Client: The target is a DUF1896 domain-containing protein from Flavobacterium: MEDLLKEKLWFYIIHNNPDLMFTLQEEYDVLGYLNEKVGSVKSLLEDMLSEDTPQYIIEEICLNILTEDLKPSRFIYLRSLLSEEFEKTYAAFQESGILTYEVINLIESCQPIFEAIGFTKENEEDPTLRNALIGQIADYLS

The starting nanobody, numbered sequentially rather than by an antibody scheme, is: DVQLQESGGGLVQAGGSLRLSCAASGSILGFDVVGWWRQAPGKEREFVARIYNGEDIKLADSVKGRFTISIDSAENTLALQMNRLKPEDTAVYYCFAINNALYWGQGTQVTVSS

Predicted structure:
């Protein structure tokens, strides 16, 4: 069950937080990260197994906990902004196969905005954050 | 075109105080966020403090209780009061402002000698 959770967590990271994926790979810390994260829910996992909880429920509960600190995703948010506000650039990046790479670069370029304003579930809809990020993307692309 | 200009940097002994100011070409209250970042030699940029919508103050943990951030509406300046300075506060301090874009000042050097 722990190995399954590690596999599902890694799949989530690849698709939702590829900036973290690249960092972990560069630091040779993928297994260390996954072991630590899944280890943090080991007690809960053991309790649910002892109660004969169905496996698909265990997976859903544990993965929600394991991915909580990965939300909201800066990658997903910036990719959506690029798609919505820079449609031609987005399409060009998709066609040339560099979209993921360029969005990760945008995370770096936008880091001061994310730090100064914050990026939380509570402020995802904040127009101050959105407008600042749009402006920074425009500057990056110029 | 937004212009930000820092002043008040310099050399100070540990335990001393400095006050940084940032002047804006437009109204300082016209920005949604104003604040300070710093960069020490060989290190990544570090958030110091900001004011959100003229009211909501955030300070980095490393400066809480020592630094105070404020807006002087009459002078149209952002200020950073730095007390009980430590050698690790040595850095170039950058004023920044956010509305529909992120703007930076040119930076002012703060050096804290032991």
């Amino acid at each position: 069950m722990e190995d399954l959770l590690k596999e599902k967590l890694w799949f989530y990271i690849i698709h939702n937080n590829p900036d973290l994926m690249f960092t972990l790979q560069e630091e040779y810390d993928v297994l260390g990260y996954l072991n630590e994260k899944v280890g943090s829910v080991k007690s809960l996992l053991e309790d649910m197994l002892s109660e004969d909880t169905p496996q698909y429920i265990i997976e859903e509960i544990c993965l929600n906990i394991l991915t909580e600190d990965l939300k909201p995703s800066r990658f997903i948010y910036l990719r959506s902004l690029l798609s919505e506000e820079f449609e031609k650039t987005y399409a060009a990046f998709q066609e040339s196969g560099i979209l993921t790479y360029e969005v990760i670069n945008l995370i770096e370029s936008c880091q001061p905005i994310f730090e100064a304003i914050g990026f939380t579930k509570e402020n995802e809809e904040d127009p101050t954050l959105r407008n600042a990020l749009i402006g920074q993307i425009a500057d990056y692309l110029s | 075109d937004v212009q930000l200009q820092e002043s008040g940097g310099g050399l100070v002994q540990a335990g001393g105080s400095l006050r940084l100011s940032c002047a804006a070409s437009g109204s300082i209250l016209g920005f949604d966020v104003v604040g300070w970042w710093r960069q020490a030699p060989g290190k990544e940029r570090e958030f110091v403090a900001r004011i959100y919508n003229g009211e909501d103050i955030k300070l980095a943990d490393s400066v809480k209780g020592r630094f105070t951030i404020s807006i002087d509406s009459a002078e149209n300046t952002l200020a950073l009061q730095m007390n009980r300075l430590k050698p690790e506060d040595t850095a170039v301090y950058y004023c920044f402002a956010i509305n529909n874009a992120l703007y930076w000042g040119q930076g002012t050097q703060v050096t804290v000698s032991s």

Consultant: Every structure and every gain, loss or tie here is computed, not measured.

Client: What happens with binder mutations Arg50Tyr, Tyr52Gln and Leu102Glu? In CDR2, Arg50 hydrogen-bonds to the target's Ala116 backbone and Tyr52 to its Asp126. In CDR3, Leu102 lies against target Pro112, Ile113 and Gln136.

Consultant: Predicted binding is sharply reduced, with no reliable placement of the binder. Two hydrogen bonds are at risk, and glutamate probably suits that largely nonpolar patch poorly.

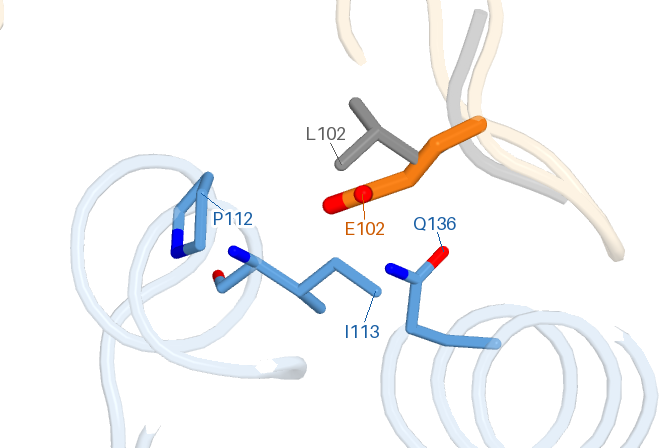
Leu102Glu beside target Pro112, Ile113 and Gln136, with the old side chain gray, the new orange and target residues blue. Only one of the repeated predictions is pictured each time, with dashes for its possible hydrogen bonds; only those that persist from model to model count as bonds in the text.

Client: And Arg50Tyr with CDR3's Ile98Phe and Asn99Gln? Ile98 touches the target's Ile113, while Asn99 grazes its Thr128, Asn131 and Ala132.

Consultant: Again predicted binding is greatly reduced, and the orientation is uncertain. Losing Arg50 is the common factor, though larger CDR3 side chains might also crowd the target's helices.

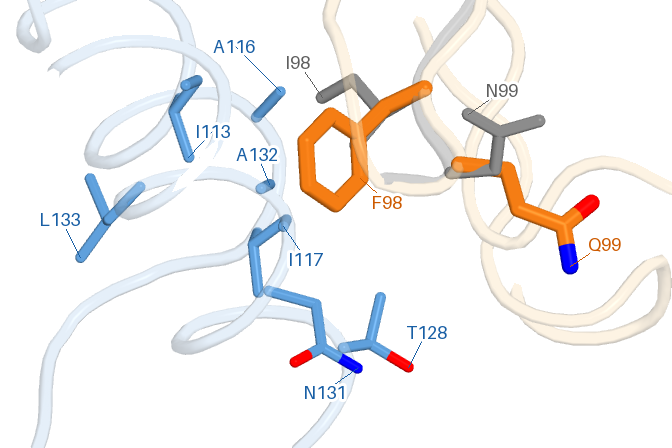
Ile98Phe and Asn99Gln near target Ile113, Thr128, Asn131 and Ala132.

Client: What about Tyr52Phe, Gly54Asn and Lys58Leu in CDR2? Tyr52 bonds to target Asp126, Lys58 to the target's Glu115 backbone, and Gly54 has no lasting contact.

Consultant: Predicted binding is much reduced, with no dependable complex. Phenylalanine and leucine lack the hydroxyl and amine behind those hydrogen bonds, a plausible cause.

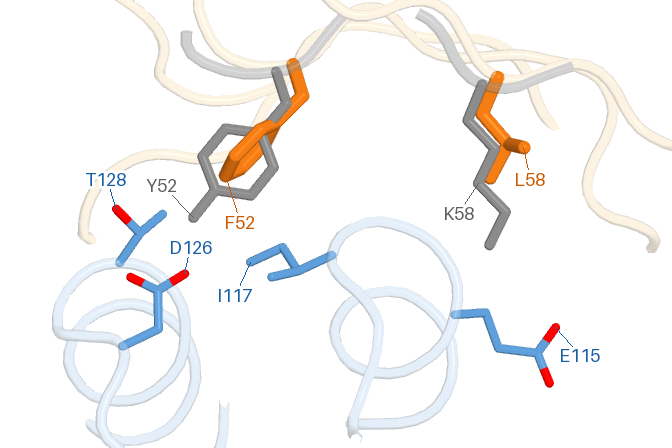
Tyr52Phe and Lys58Leu with target Glu115, Asp126 and Thr128.

Client: Next come Ile28Leu, Asn100Trp and Ala101Gly. Ile28 in CDR1 makes no regular contact. In CDR3, Asn100 brushes target Asn131, Ala132 and Gly135, and Ala101 skims Ala132.

Consultant: Predicted binding is improved, making this the best design so far. Trp100 rests against target Asn131 and Ile134, Gly101 forms a backbone-to-backbone hydrogen bond with target Ala132, and Leu102 gains a backbone bond to target Gln136. Leu28 stays uninvolved. The broad ring probably covers more helix while glycine lets the loop approach, but their shares cannot be separated.

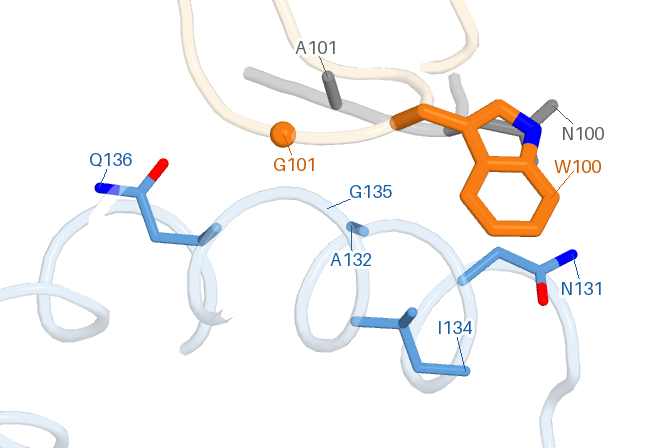
Asn100Trp and Ala101Gly alongside target Asn131, Ala132, Ile134 and Gln136.

Client: On that design, how do Asp32Asn, Arg50Lys and Gly101Gln fare? CDR1's Asp32 touches target Thr128, while Arg50 and Gly101 bond to the target's backbone at Ala116 and Ala132.

Consultant: They leave predicted binding severely reduced and the placement unresolved. Lysine keeps the charge but may lack arginine's reach, and glutamine may not fit where glycine sits.

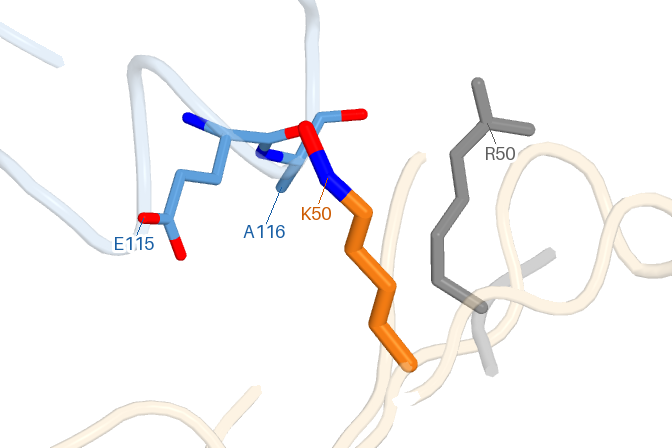
Arg50Lys near target Glu115 and Ala116.

Client: Suppose we take Asp32His, Trp100Phe and Gly101Val, changing the residues against target Thr128, Asn131 and Ile134, and Ala132, respectively?

Consultant: Predicted binding is heavily reduced, without a trustworthy arrangement. Phenylalanine offers less surface than tryptophan, and branched valine could push the loop off the helix.

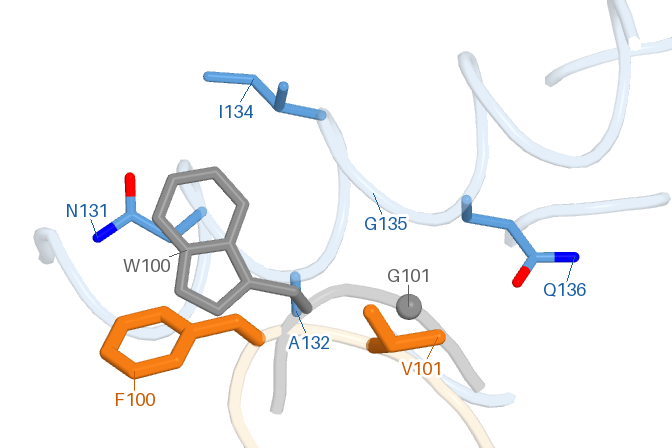
Trp100Phe and Gly101Val with target Asn131, Ala132 and Ile134.

Client: And Asp32Ser, Gly101Arg and Leu102Thr? The first two sit at target Thr128 and Ala132. Leu102 covers target Pro112 and Ile113 and bonds to Gln136.

Consultant: The result is far lower predicted binding, with no settled position. Arginine adds bulk at a close backbone contact, and threonine offers less nonpolar surface; either might contribute.

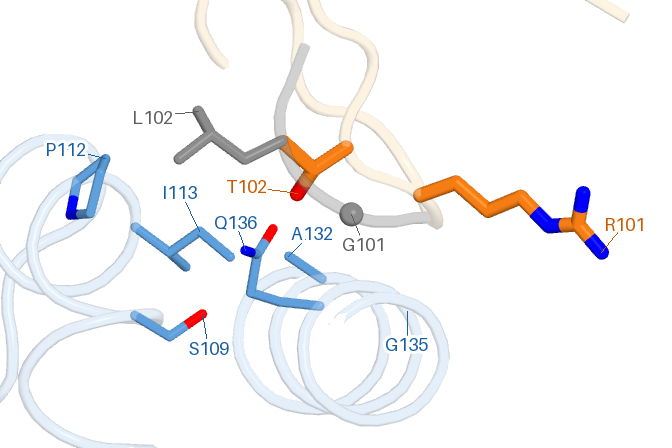
Gly101Arg and Leu102Thr near target Pro112, Ile113, Ala132 and Gln136.

Client: What of Asp32Phe, Ile98Val and Asn99Asp? Asp32 meets target Thr128, Ile98 meets target Ile113, and Asn99 now shares a backbone hydrogen bond with target Ala132.

Consultant: Predicted binding is reduced. Phe32 spreads over target Thr128, Asn131 and Ala132, Val98 retains Ile113, and the binder's Tyr52 gains target Ile117. However, Asp99 loses the backbone bond, and binder Phe47 and Lys58 lose their hold on target Glu115, including a salt bridge. The binder may shift, sacrificing more than it gains.

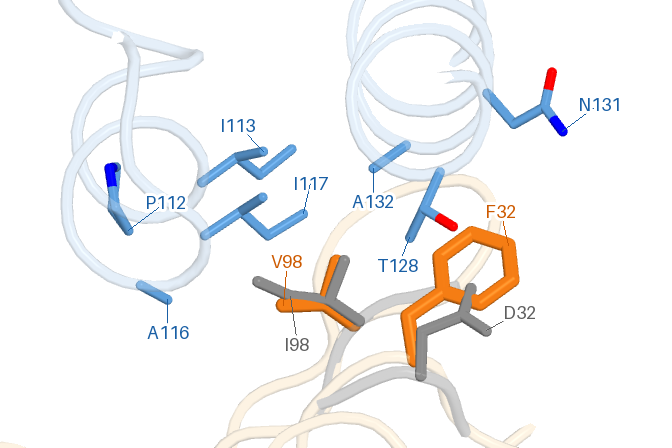
Asp32Phe and Ile98Val with target Ile113, Thr128, Asn131 and Ala132.

Client: How about Tyr52Arg, Asp56Glu and Trp100Asp? Tyr52 contacts target Asp126 and Thr128, CDR2's Asp56 has no stable partner, and Trp100 covers target Asn131 and Ile134.

Consultant: Here predicted binding is strongly reduced. Arg52 forms a salt bridge with target Asp126, Ile98 gains target Ile117, and Glu56 stays free. But Asp100 only skims the helix, and the backbone bonds from binder residues 101 and 102 vanish, as does Lys58's salt bridge. Trading a broad ring for a small acid likely loosens CDR3.

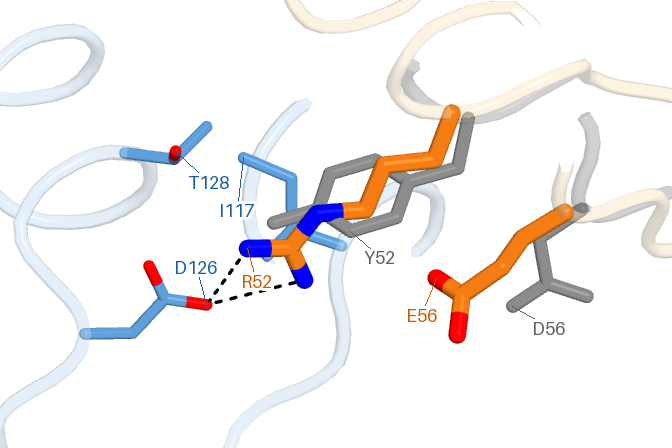
Tyr52Arg and Asp56Glu near target Ile117, Asp126 and Thr128.

Client: Then Lys58Ala, Phe96Gly and Gly101Glu? Lys58 pairs with target Glu115, CDR3's Phe96 leans on target Ala116, and Gly101 bonds to target Ala132.

Consultant: Predicted binding is drastically reduced, and no convincing complex emerges. Alanine cannot replace lysine's polar contacts, and glutamate may crowd the helix, but no single mutation can be blamed.

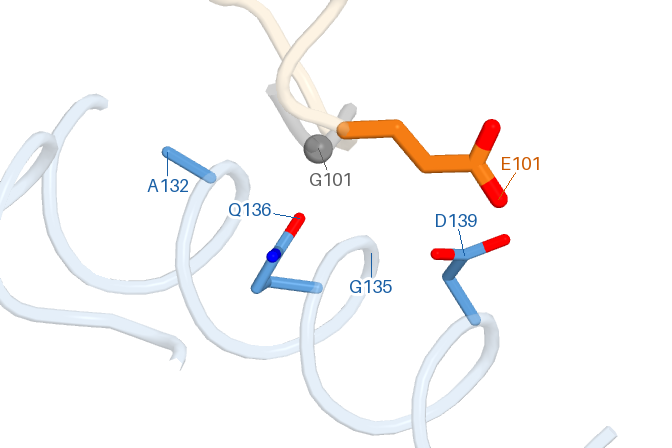
Gly101Glu beside target Ala132, Gly135, Gln136 and Asp139.

Client: What do Arg50Tyr, Ile98Val and Gly101Asn give? The old residues engage target Ala116, Ile113 and Ala132, respectively.

Consultant: They give much reduced predicted binding and an undetermined orientation. Val98 has already appeared with its contact intact, so suspicion falls more on positions 50 and 101.

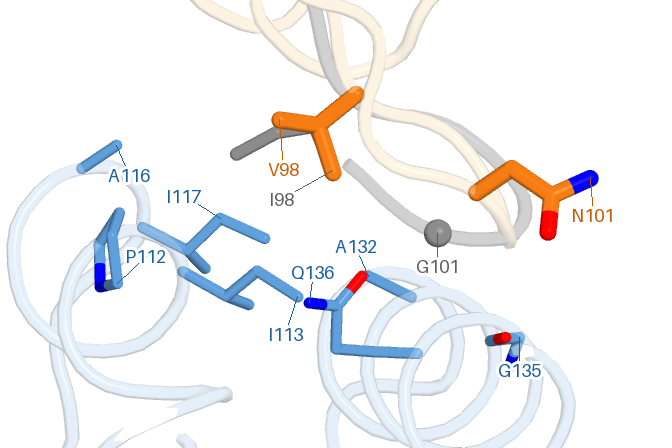
Ile98Val and Gly101Asn with target Ile113, Ala132 and Gln136.

Client: And Asp32Pro, Ile57Lys and Leu102Ile? Asp32 touches target Thr128, CDR2's Ile57 has no consistent contact, and Leu102 meets target Pro112, Ile113 and Gln136.

Consultant: With these, predicted binding is improved, and this becomes the best design so far. Pro32 keeps target Thr128, and Lys57 remains unengaged. Ile102 holds target Ile113 and the Gln136 bond but gives up Pro112, while Lys58's salt bridge disappears. The contacts don't explain the gain; proline might stiffen CDR1.

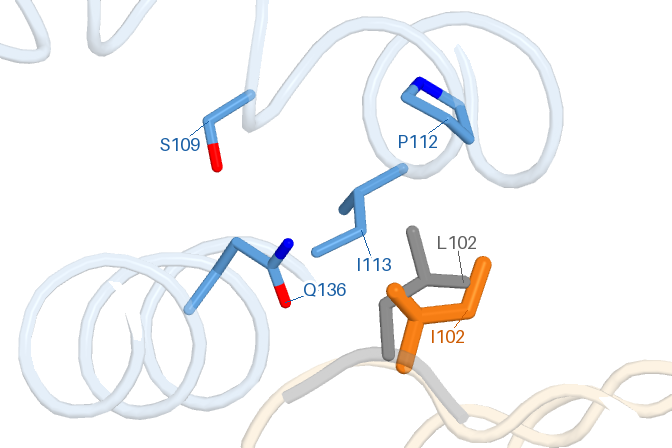
Leu102Ile near target Pro112, Ile113 and Gln136.

Client: From there, what about Gly30Ser, Tyr52Arg and Asp56Glu? CDR1's Gly30 and Asp56 lack steady partners, while Tyr52 now hydrogen-bonds to target Asp126 and Thr128.

Consultant: Predicted binding is essentially unchanged, so the variant is not kept. Arg52 bridges to target Asp126, perhaps offsetting tyrosine's lost bonds. Ser30 and Glu56 stay uninvolved, and Ile98 loses a contact with target Ala132. This points to Trp100Asp as the trouble when the same CDR2 pair appeared earlier, although the backgrounds differ.

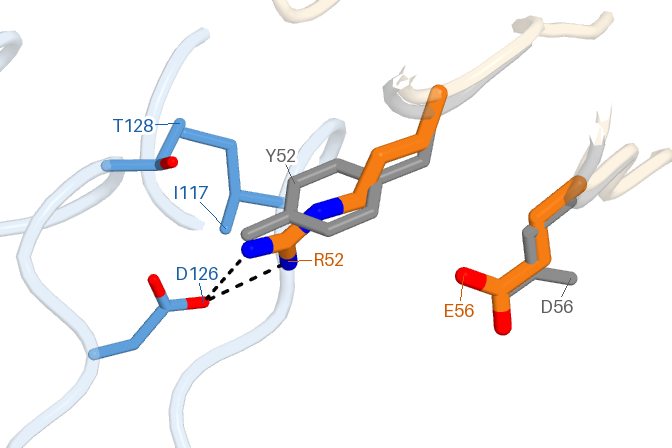
Tyr52Arg and Asp56Glu with target Asp126 and Thr128.

Client: Consider Arg50Tyr, Tyr52Gly and Phe96Arg. Arg50 and Phe96 both contact target Ala116, and Tyr52 bonds to target Asp126 and Thr128.

Consultant: Predicted binding is greatly reduced, and the binder moves elsewhere. Tyr50 lies against target Ile57 and Ile61 and hydrogen-bonds to Glu60, Gly52 grazes target Asn64, and Arg96 pairs with target Glu51. Removing two CDR2 anchors probably costs the original site.

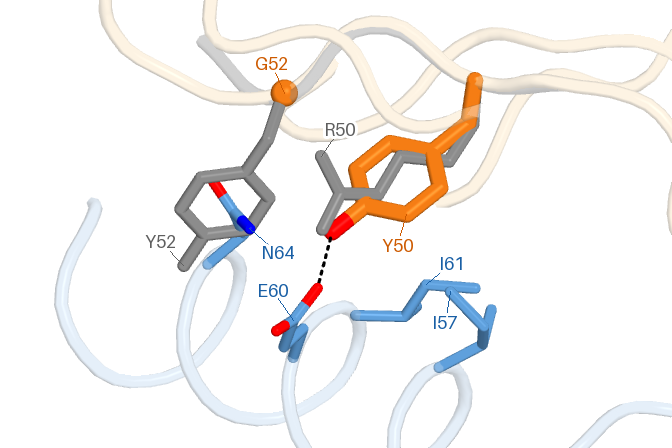
Arg50Tyr and Tyr52Gly with target Ile57, Glu60, Ile61 and Asn64.

Client: What about Tyr52Arg, Asn53Asp and Phe96Gly? Tyr52 holds target Asp126 and Thr128, neighbouring Asn53 has no regular contact, and Phe96 touches target Ala116.

Consultant: This time predicted binding is improved, giving a new best design so far. Arg52 bridges to target Asp126 and rests on Thr128; Asp53 and Gly96 make no lasting contacts. The binder's framework Trp37 leaves target Glu115, meets Ala116 and hydrogen-bonds to the Pro112 backbone. Removing the phenyl ring may let Trp37 settle closer, though no mutation is tested alone.

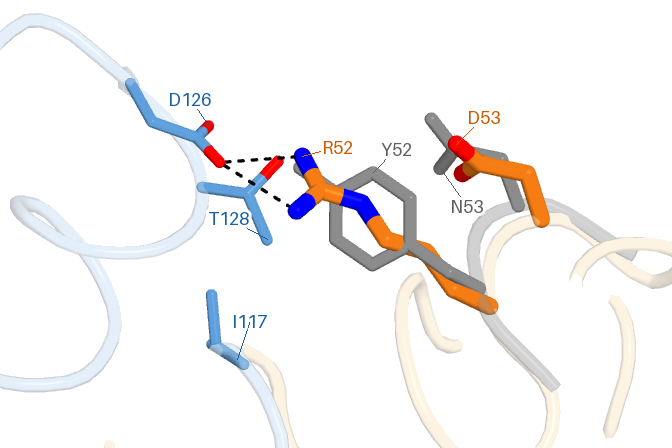
Tyr52Arg and Asn53Asp near target Ile117, Asp126 and Thr128.

Client: And on that design, Arg50Lys, Gly101Gln and Ile102Lys? The old residues hydrogen-bond to target Ala116, Ala132 and Gln136, respectively.

Consultant: Predicted binding is steeply reduced, with no credible placement. Lys50 and Gln101 again accompany a large loss, plausibly by disturbing bonds to the target's backbone, and Lys102 brings charge near a nonpolar patch.

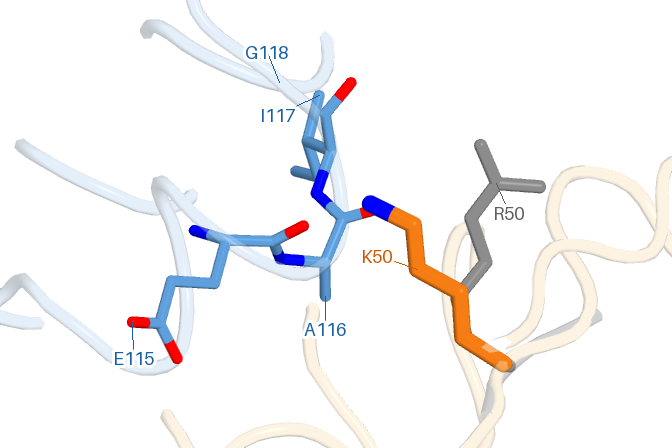
Arg50Lys beside target Glu115, Ala116, Ile117 and Gly118.

Client: Which design is best overall, and what does this target want?

Consultant: It carries Ile28Leu, Asp32Pro, Tyr52Arg, Asn53Asp, Ile57Lys, Phe96Gly, Asn100Trp, Ala101Gly and Leu102Ile. Its predicted binding is greatly improved over the start, with a confidently modelled interface: DVQLQESGGGLVQAGGSLRLSCAASGSLLGFPVVGWWRQAPGKEREFVARIRDGEDKKLADSVKGRFTISIDSAENTLALQMNRLKPEDTAVYYCGAINWGIYWGQGTQVTVSS

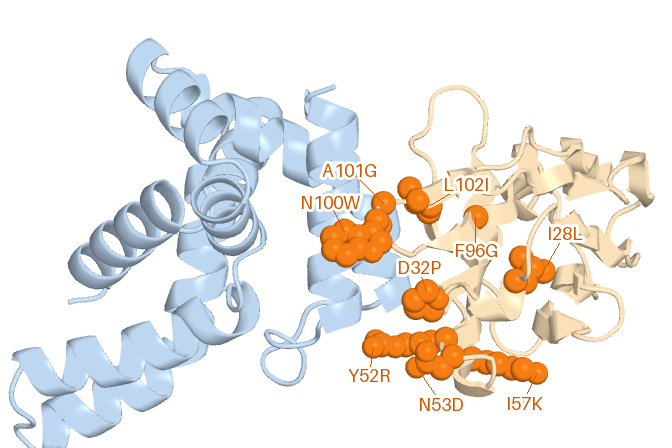
The final complex, with the target pale blue, the binder pale orange and side chains differing from the start as orange spheres.

Consultant: The predictions favor a binder spanning two target helices. On one, binder Arg50 and Lys58 hydrogen-bond to the backbone at Ala116 and Glu115, while binder Val33, Trp37, Phe47, Ile98 and Trp104 supply nonpolar cover from Pro112 to Ile117. On the other, they favor a broad tryptophan at binder position 100, glycine at 101 and leucine or isoleucine at 102, with the CDR3 backbone bonding to target Ala132 and Gln136. Binder position 52 suits arginine or tyrosine facing target Asp126, proline fits at 32 beside target Thr128, and 96 can be small.

They disfavor replacing binder Arg50 or Lys58, anything larger than alanine at 101, a smaller residue at 100, and polar or charged side chains at 102. Since mutations always come in groups, each preference remains an inference.